The target is an HPt domain-containing protein from Alphaproteobacteria.

Target sequence: MSTGPGSGGGAVDFDHLETYCAGDMQVVTDVLVVFREQAQAWAERLADPGEGGPSEGWRDLAHTIKGAARGIGALALGEAADRAEHGAPSDLAAVRAELDAAVAEVEGYLTRIGGG

Starting binder sequence: PSEEQYRRAALEEFERRKPEVFRRHGFDDPNIETIVHLLNVEPARAPDGSPGYDVTGIYVLIGAPPSDNIIETVYVPESRLRQ

Co-folded model of the target and the binder:
Amino acid sequence: MSTGPGSGGGAVDFDHLETYCAGDMQVVTDVLVVFREQAQAWAERLADPGEGGPSEGWRDLAHTIKGAARGIGALALGEAADRAEHGAPSDLAAVRAELDAAVAEVEGYLTRIGGG
Amino acid sequence: PSEEQYRRAALEEFERRKPEVFRRHGFDDPNIETIVHLLNVEPARAPDGSPGYDVTGIYVLIGAPPSDNIIETVYVPESRLRQ
Repeated sequence: MSTGPGSGGGAVDFDHLETYCAGDMQVVTDVLVVFREQAQAWAERLADPGEGGPSEGWRDLAHTIKGAARGIGALALGEAADRAEHGAPSDLAAVRAELDAAVAEVEGYLTRIGGG
Repeated sequence: PSEEQYRRAALEEFERRKPEVFRRHGFDDPNIETIVHLLNVEPARAPDGSPGYDVTGIYVLIGAPPSDNIIETVYVPESRLRQ
């Protein structure tokens, strides 16, 4: 079975968010701005668990990332975060990779709706 | 449960959780006007195995920069959906 992505194949399903926001693009934009800002802080915590925070807090971080990812339609990030939440610190590398991919998609989307 | 039932219960839970959530984010002003938009709902079980939902939403802080808004996930037990 060939599984080509229909509308994107990107890390974020923006139709999910637009549906939950009832097409209110100001709310969509606000949610994505918050996600982008929070993602920077999350990336720093993911990259430096011994320098900036307690090792036990990373499961709470994974839970937070999972909820936010699913809220904006970043399904792969949500899956990676769920796996880390129930797994081990070594699972955080996949979370970081998917976070970077989701941020890149969010940046592109915000550019398209702001420039379009 | 109907979409309206879970929506109401979720909004109530976001309001119940707001003081703790805002304090965690450094906001202790009880007069900050907010609204909540729901972003996702999915089935989830409480630690005791009882059924419910994880609901993700965003607190929008009126009059604040968008970067101050807060994405949070709350848990809504299924039992609250029968009200």

All structures and binding outcomes here are computed, and none has been measured.

## Variant 1

Q: Binder Leu39, on the first strand, contacts target Val31 and Gly71, and its backbone hydrogen-bonds to target His16. Second-strand Thr56 hydrogen-bonds to the backbone of target Gly67. What does Leu39→Thr/Thr56→Asn do?

A: It brings a large predicted loss, with no reliable binding geometry. Shrinking a nonpolar contact or disturbing the threonine's hydrogen bond could each be responsible.

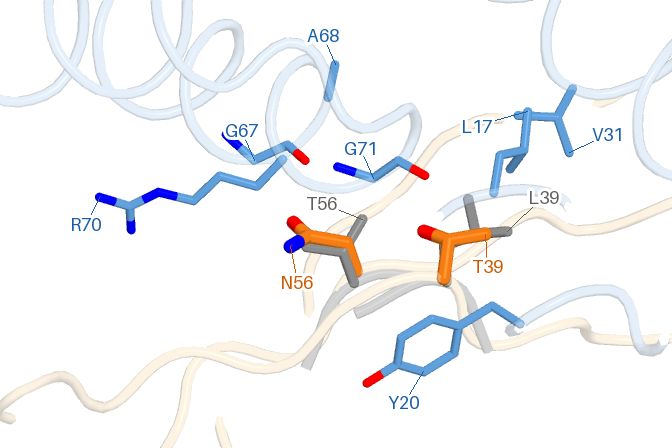
Leu39→Thr/Thr56→Asn near target Val31, Gly67 and Gly71, with old side chains gray, new ones orange and target residues blue. Dashes in these pictures mark polar contacts in a single prediction; some don't hold up in repeat predictions, and the text doesn't count them.

## Variant 2

Q: Binder Gly57, on the second strand, has no consistent target contact. How does Gly57→Leu fare?

A: The result is a predicted loss and an uncertain placement. Contacts do not explain it, though leucine may crowd the binder's own fold.

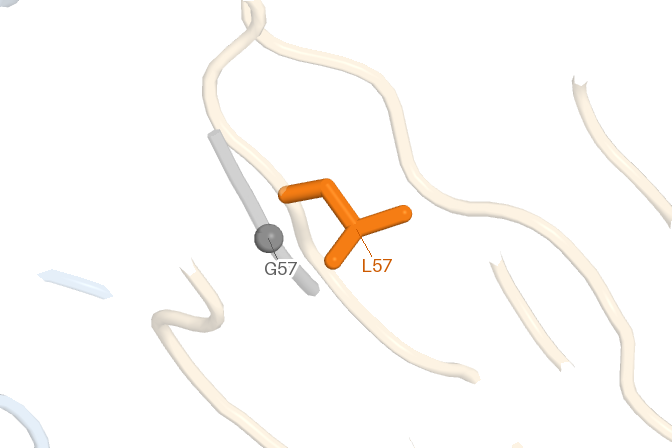
Gly57→Leu, with no target residue close enough to draw.

## Variant 3

Q: Binder Asn40, on the first strand, rests against target His16 and Arg70. What follows from Asn40→Gln?

A: A large loss is predicted, and the complex becomes uncertain. The amide is retained, so the extra length probably fits poorly.

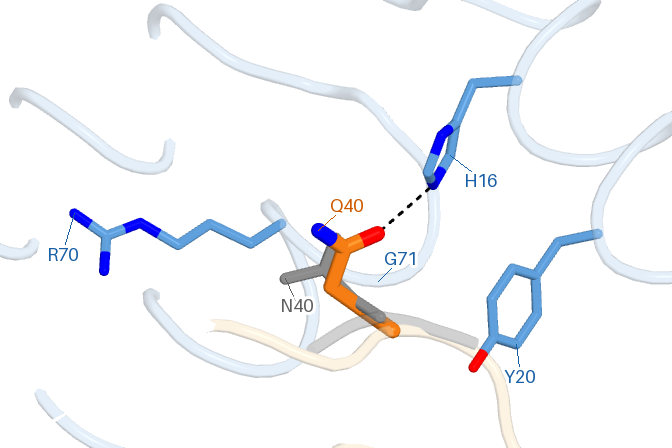
Asn40→Gln beside target His16 and Arg70.

## Variant 4

Q: Binder Tyr6, in the first helix, grazes target Tyr20, while Asn40 meets target His16 and Arg70. What about Tyr6→Lys/Asn40→Tyr?

A: This pair gives a predicted loss. Lys6 makes no lasting contact, and Tyr40 keeps target Arg70 but loses His16, while binder Pro66 picks up target Val33. The ring may suit the site less well than asparagine, but neither mutation is isolated.

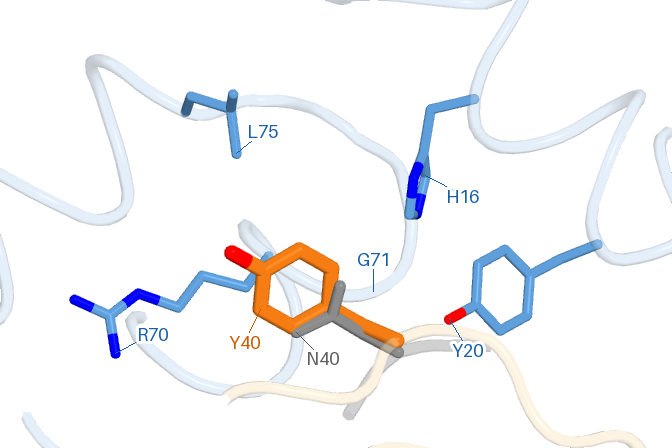
Asn40→Tyr near target His16, Arg70 and Leu75.

## Variant 5

Q: Binder Leu39 lies against target Val31 and Gly71, with its backbone bonded to target His16. How does Leu39→Phe compare?

A: It earns a predicted gain and becomes the parent sequence. The ring contacts target Tyr20, Val31, Ala68, Gly71 and Ile72, and binder Asn69 gains a backbone hydrogen bond to target Gln38. Broader nonpolar burial probably outweighs the lost hydrogen bonds to target His16 and Gly67.

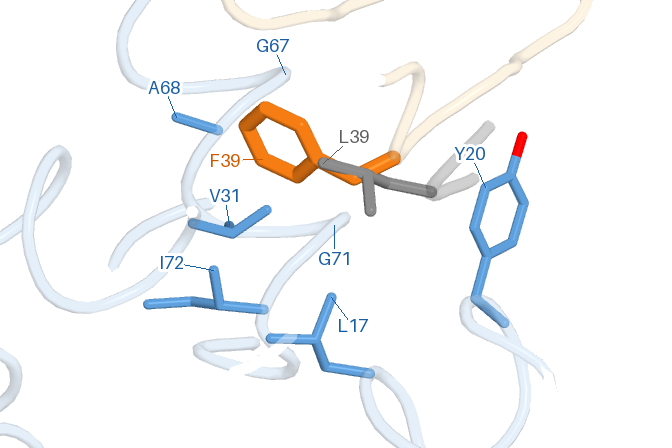
Leu39→Phe among target Tyr20, Val31, Ala68, Gly71 and Ile72.

## Variant 6

Q: Binder Asn40 now touches target Gly67, Arg70 and Gly71. Loop residue Asn69 touches target Val34 and bonds through its backbone to target Gln38. What does Asn40→Asp/Asn69→His change?

A: The predicted loss is large. Asp40 keeps target Arg70 and Gly71, while His69 meets target Asp30 and Val34 without the Gln38 bond. Binder Phe39 also loses target Ala68 and Ile72, suggesting a looser fit overall.

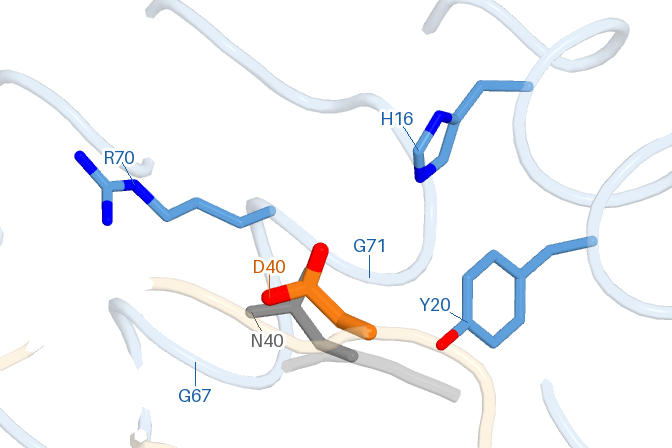
Asn40→Asp near target Gly67, Arg70 and Gly71.

## Variant 7

Q: Binder Ile58, on the second strand, contacts target Val31 and Val34, and Asn40 sits by target Gly67, Arg70 and Gly71. Where does Asn40→Asp/Ile58→Tyr lead?

A: To a large predicted loss, with no dependable docking. Aspartate is a suspect, being shared with the previous variant, but this pair cannot settle it.

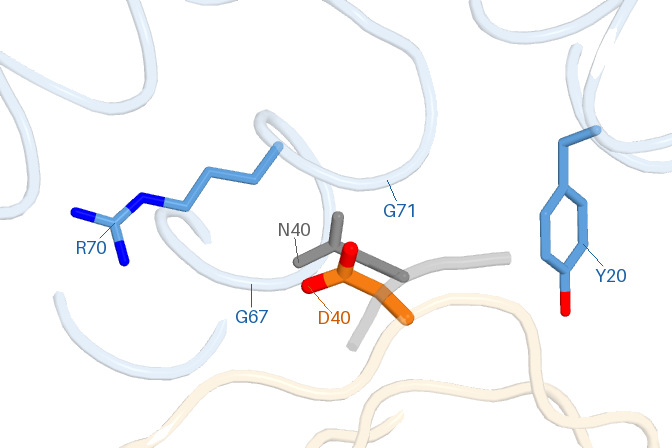
Asn40→Asp with target Tyr20, Gly67, Arg70 and Gly71.

## Variant 8

Q: What does Asn40→Asp do alone, at that same contact with target Gly67, Arg70 and Gly71?

A: It too causes a large predicted loss and leaves the placement unresolved, so it could account for both preceding outcomes. Despite the nearby arginine, the site seems to prefer a neutral amide, perhaps because burying a carboxylate is costly.

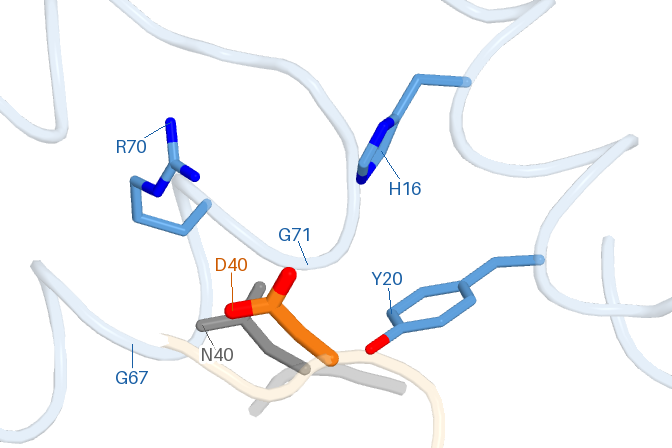
Asn40→Asp beside target His16, Arg70 and Gly71.

## Variant 9

Q: Binder Phe39 contacts target Tyr20, Val31, Ala68, Gly71 and Ile72, and Ile58 contacts target Val31 and Val34. What comes of Phe39→Leu/Ile58→Tyr?

A: A gain is predicted, making this the parent sequence. Tyr58 spreads across target Val27, Asp30, Val31 and Val34, and the hydrogen bonds from Leu39 to target His16 and Thr56 to target Gly67 return. Only Tyr58 now differs from the start, so it explains the advance over that design, probably by covering more of the valine patch.

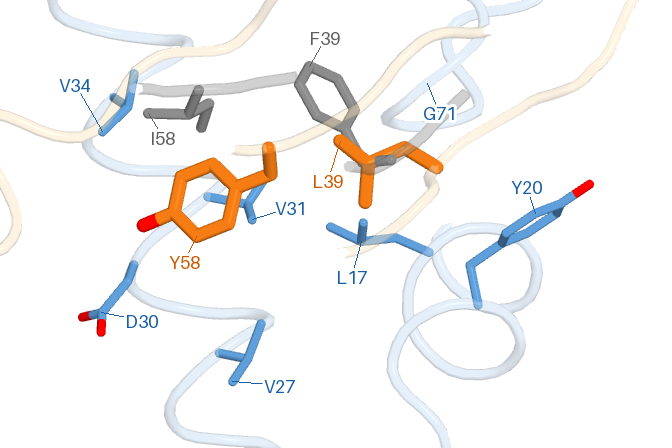
Phe39→Leu/Ile58→Tyr with target Val27, Asp30, Val31, Val34 and Gly71.

## Variant 10

Q: Binder His37, on the first strand, touches target Val27. Third-strand Ile71 nestles against target Val34, Phe35 and Ala68. How does His37→Met/Ile71→Glu fare?

A: A large predicted loss follows, without a trustworthy complex. Placing a charge in that nonpolar patch is the likelier cause, though methionine may contribute.

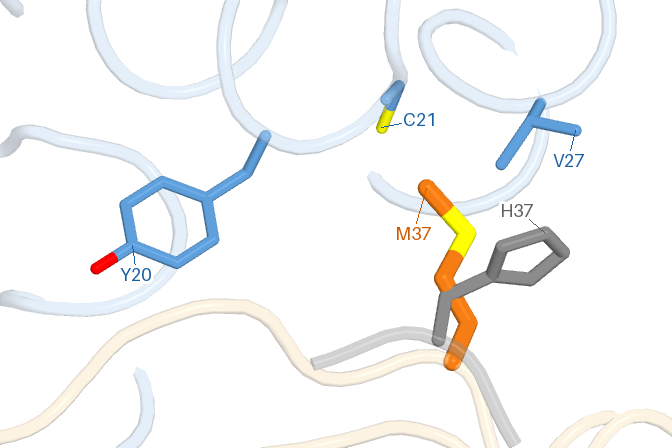
His37→Met, overlaid on the parent's pose, near target Tyr20, Cys21 and Val27.

## Variant 11

Q: Binder His37 touches target Val27, and Tyr58 covers target Val27, Asp30, Val31 and Val34. What about His37→Ile/Tyr58→Arg?

A: The variant shows a large predicted loss and no settled position. Arginine could in principle pair with target Asp30, but probably suits the surrounding valines poorly. The effect of Ile37 cannot be separated.

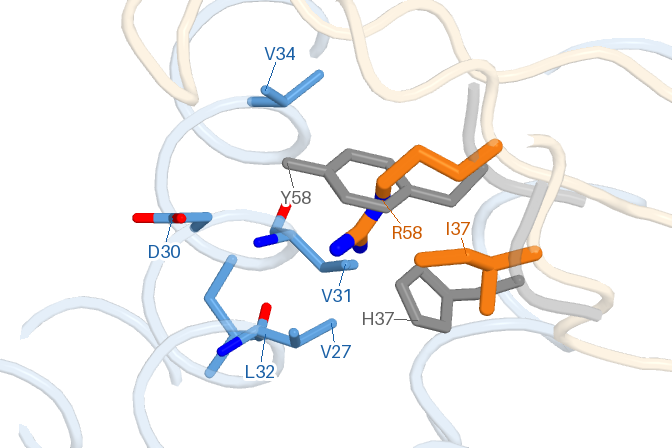
His37→Ile/Tyr58→Arg, overlaid on the parent's pose, by target Val27, Asp30, Val31 and Val34.

## Variant 12

Q: Binder Glu42, on the first strand, lies against target Arg70. What does Glu42→Phe do?

A: It produces a large predicted loss. The ring touches target Arg70 and Leu75, and Asn40 gains a hydrogen bond to that arginine's backbone. These additions apparently cannot replace a negative charge beside the arginine.

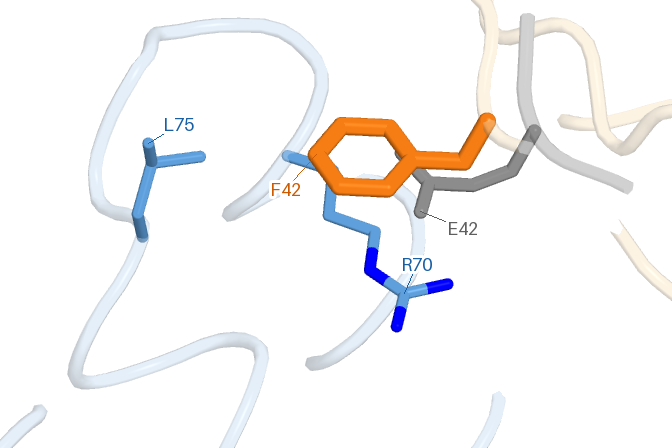
Glu42→Phe beside target Arg70 and Leu75.

## Variant 13

Q: Binder Glu3, in the first helix, has no persistent target contact, and first-strand Leu38 only brushes target Tyr20. What follows from Glu3→Met/Leu38→Ala?

A: A large loss is predicted, with the docking uncertain. Such sparse contacts do not explain it, but Leu38 may support the binder's fold.

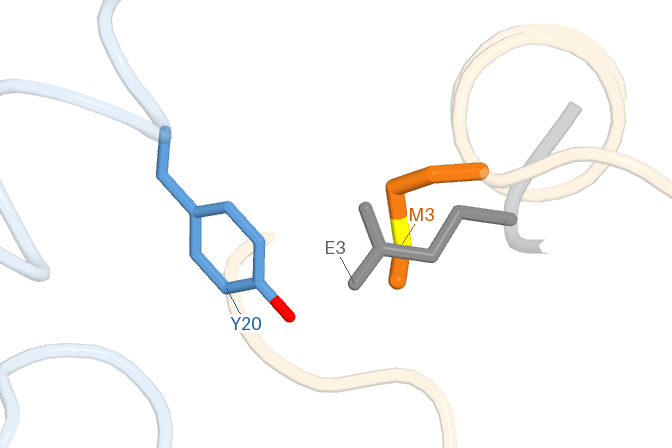
Glu3→Met near target Tyr20.

## Variant 14

Q: Binder Leu39 touches target Gly71 and bonds through its backbone to target His16, while Glu42 meets target Arg70. How does Leu39→Ser/Glu42→Met compare?

A: This is a large predicted loss, with no reliable arrangement. Both nonpolar bulk at 39 and charge at 42 disappear, and either could matter.

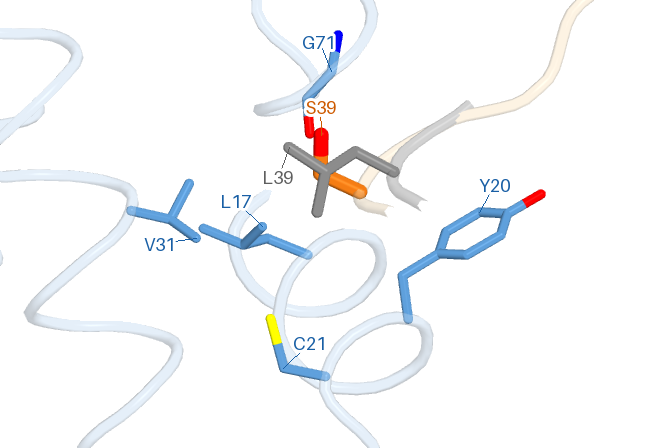
Leu39→Ser near target Tyr20, Val31 and Gly71.

## Variant 15

Q: Binder Thr73, on the third strand, skims target His63, Gly67 and Ala68. Leu81, in the second helix, makes no regular target contact. What comes of Thr73→Val/Leu81→Val?

A: The pair yields a predicted gain and is carried forward as the parent sequence. Val73 settles against target His63 and Gly67, and Ile71 adds a backbone hydrogen bond to target Gln38, although His37 and Tyr58 leave target Val27. Swapping a hydroxyl for a methyl plausibly improves packing, but Val81, still without target contact, may also contribute.

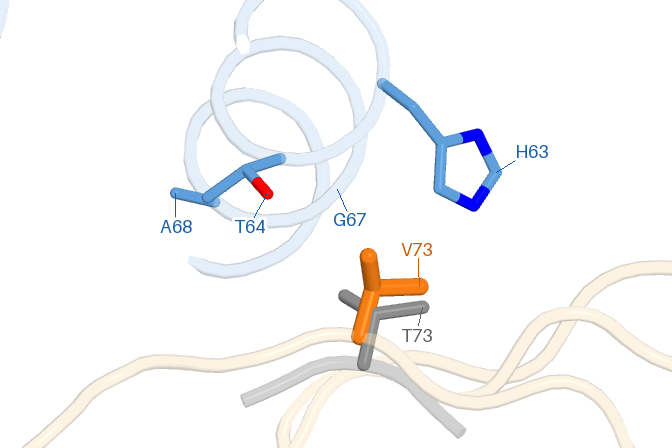
Thr73→Val against target His63, Thr64, Gly67 and Ala68.

## Variant 16

Q: Binder loop residue Pro66 rests on target Asp30, and Val73 on target His63 and Gly67. What does Pro66→Asn/Val73→Thr change?

A: The outcome is a predicted loss. Asn66 hydrogen-bonds to target Asp30, but Thr73 makes only glancing contact and Ile71 loses its bond to target Gln38. This fits a preference for valine at 73, though losing proline's rigidity could also hurt.

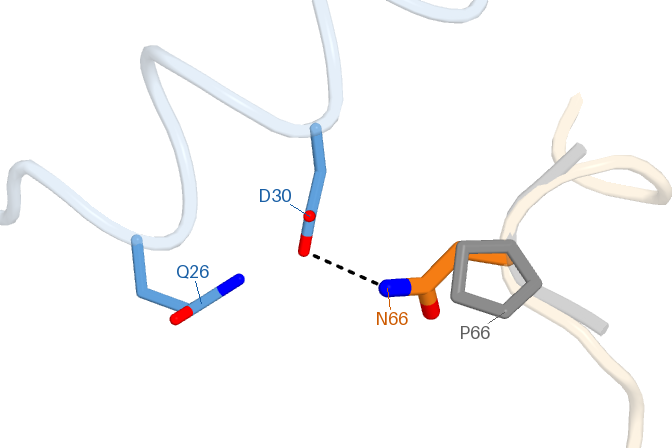
Pro66→Asn near target Gln26 and Asp30.

## Variant 17

Q: Binder Leu38 grazes target Tyr20, and Tyr58 contacts target Asp30, Val31 and Val34. What about Leu38→Glu/Tyr58→Phe?

A: Together they give a predicted loss. Glu38 forms a backbone hydrogen bond to target Tyr20, and Phe58 trades target Asp30 for Ala68 and Ile72. Binder Leu39 and Asn40 both lose target His16, suggesting that one or both mutations shift the sheet unfavorably.

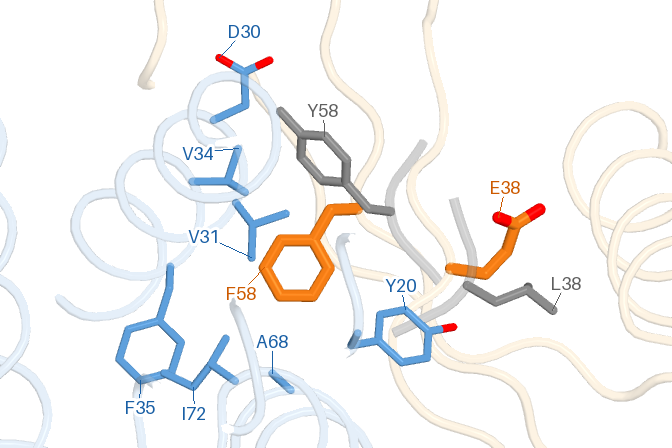
Leu38→Glu/Tyr58→Phe with target Tyr20, Asp30, Val31, Val34, Ala68 and Ile72.

## Variant 18

Q: Binder Leu38 makes only faint contact with target Tyr20. How does Leu38→Gly fare?

A: It brings a large predicted loss and an unresolved complex. Glycine removes the side chain and loosens the strand, so leucine's role is probably structural, consistent with the losses in variants carrying alanine or glutamate here.

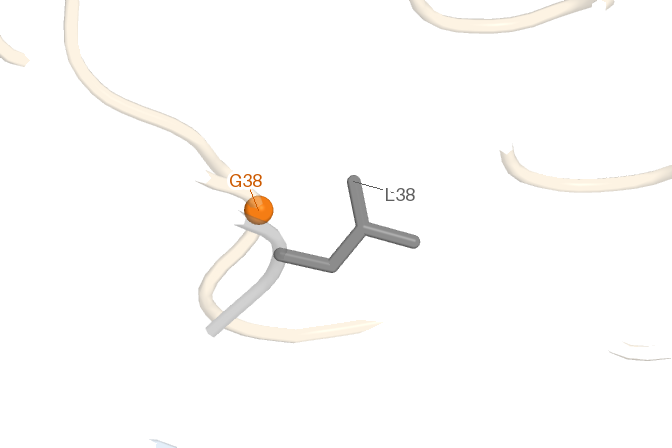
Leu38→Gly, with no target residue within drawing range.

## What the target wants

The best design is variant 15, carrying Ile58→Tyr/Thr73→Val/Leu81→Val, with a confidently modelled interface and a large predicted gain over the start.

Final binder sequence: PSEEQYRRAALEEFERRKPEVFRRHGFDDPNIETIVHLLNVEPARAPDGSPGYDVTGYYVLIGAPPSDNIIEVVYVPESRVRQ

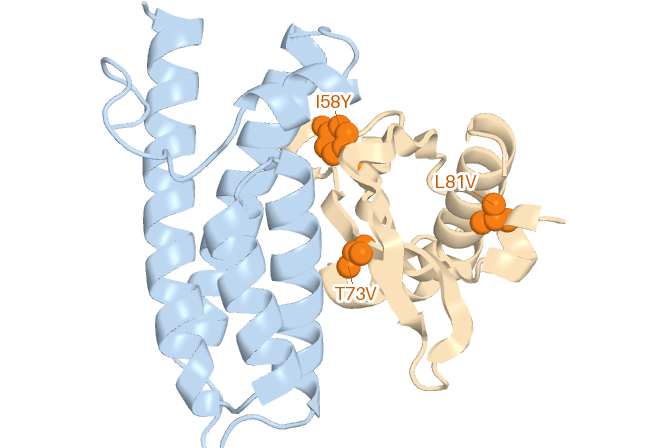
The final complex, with the target pale blue, the binder pale orange and side chains that differ from the start as orange spheres.

The predictions favor a binder sheet that lays nonpolar side chains across the target's helices. Tyr58 covers target Asp30, Val31 and Val34, Ile71 meets target Val34, Phe35 and Ala68, and Val73 fits against target His63 and Gly67. Position 39, by target Gly71, favors a sizeable hydrophobic residue: phenylalanine improves on leucine alongside Ile58, while the best design pairs leucine with Tyr58.

The polar contacts appear exacting. The predictions favor short, neutral Asn40 between target His16 and Arg70, and acidic Glu42, which forms a salt bridge with that arginine in the final model. The best design also retains Thr56, bonded to the backbone of target Gly67, and Pro66 against target Asp30.

Single mutations argue against lengthening or charging Asn40, making Glu42 aromatic, enlarging Gly57 or stripping Leu38 of its side chain. Paired mutations argue, less directly, against charges at binder positions 58 and 71 and small polar residues at 39.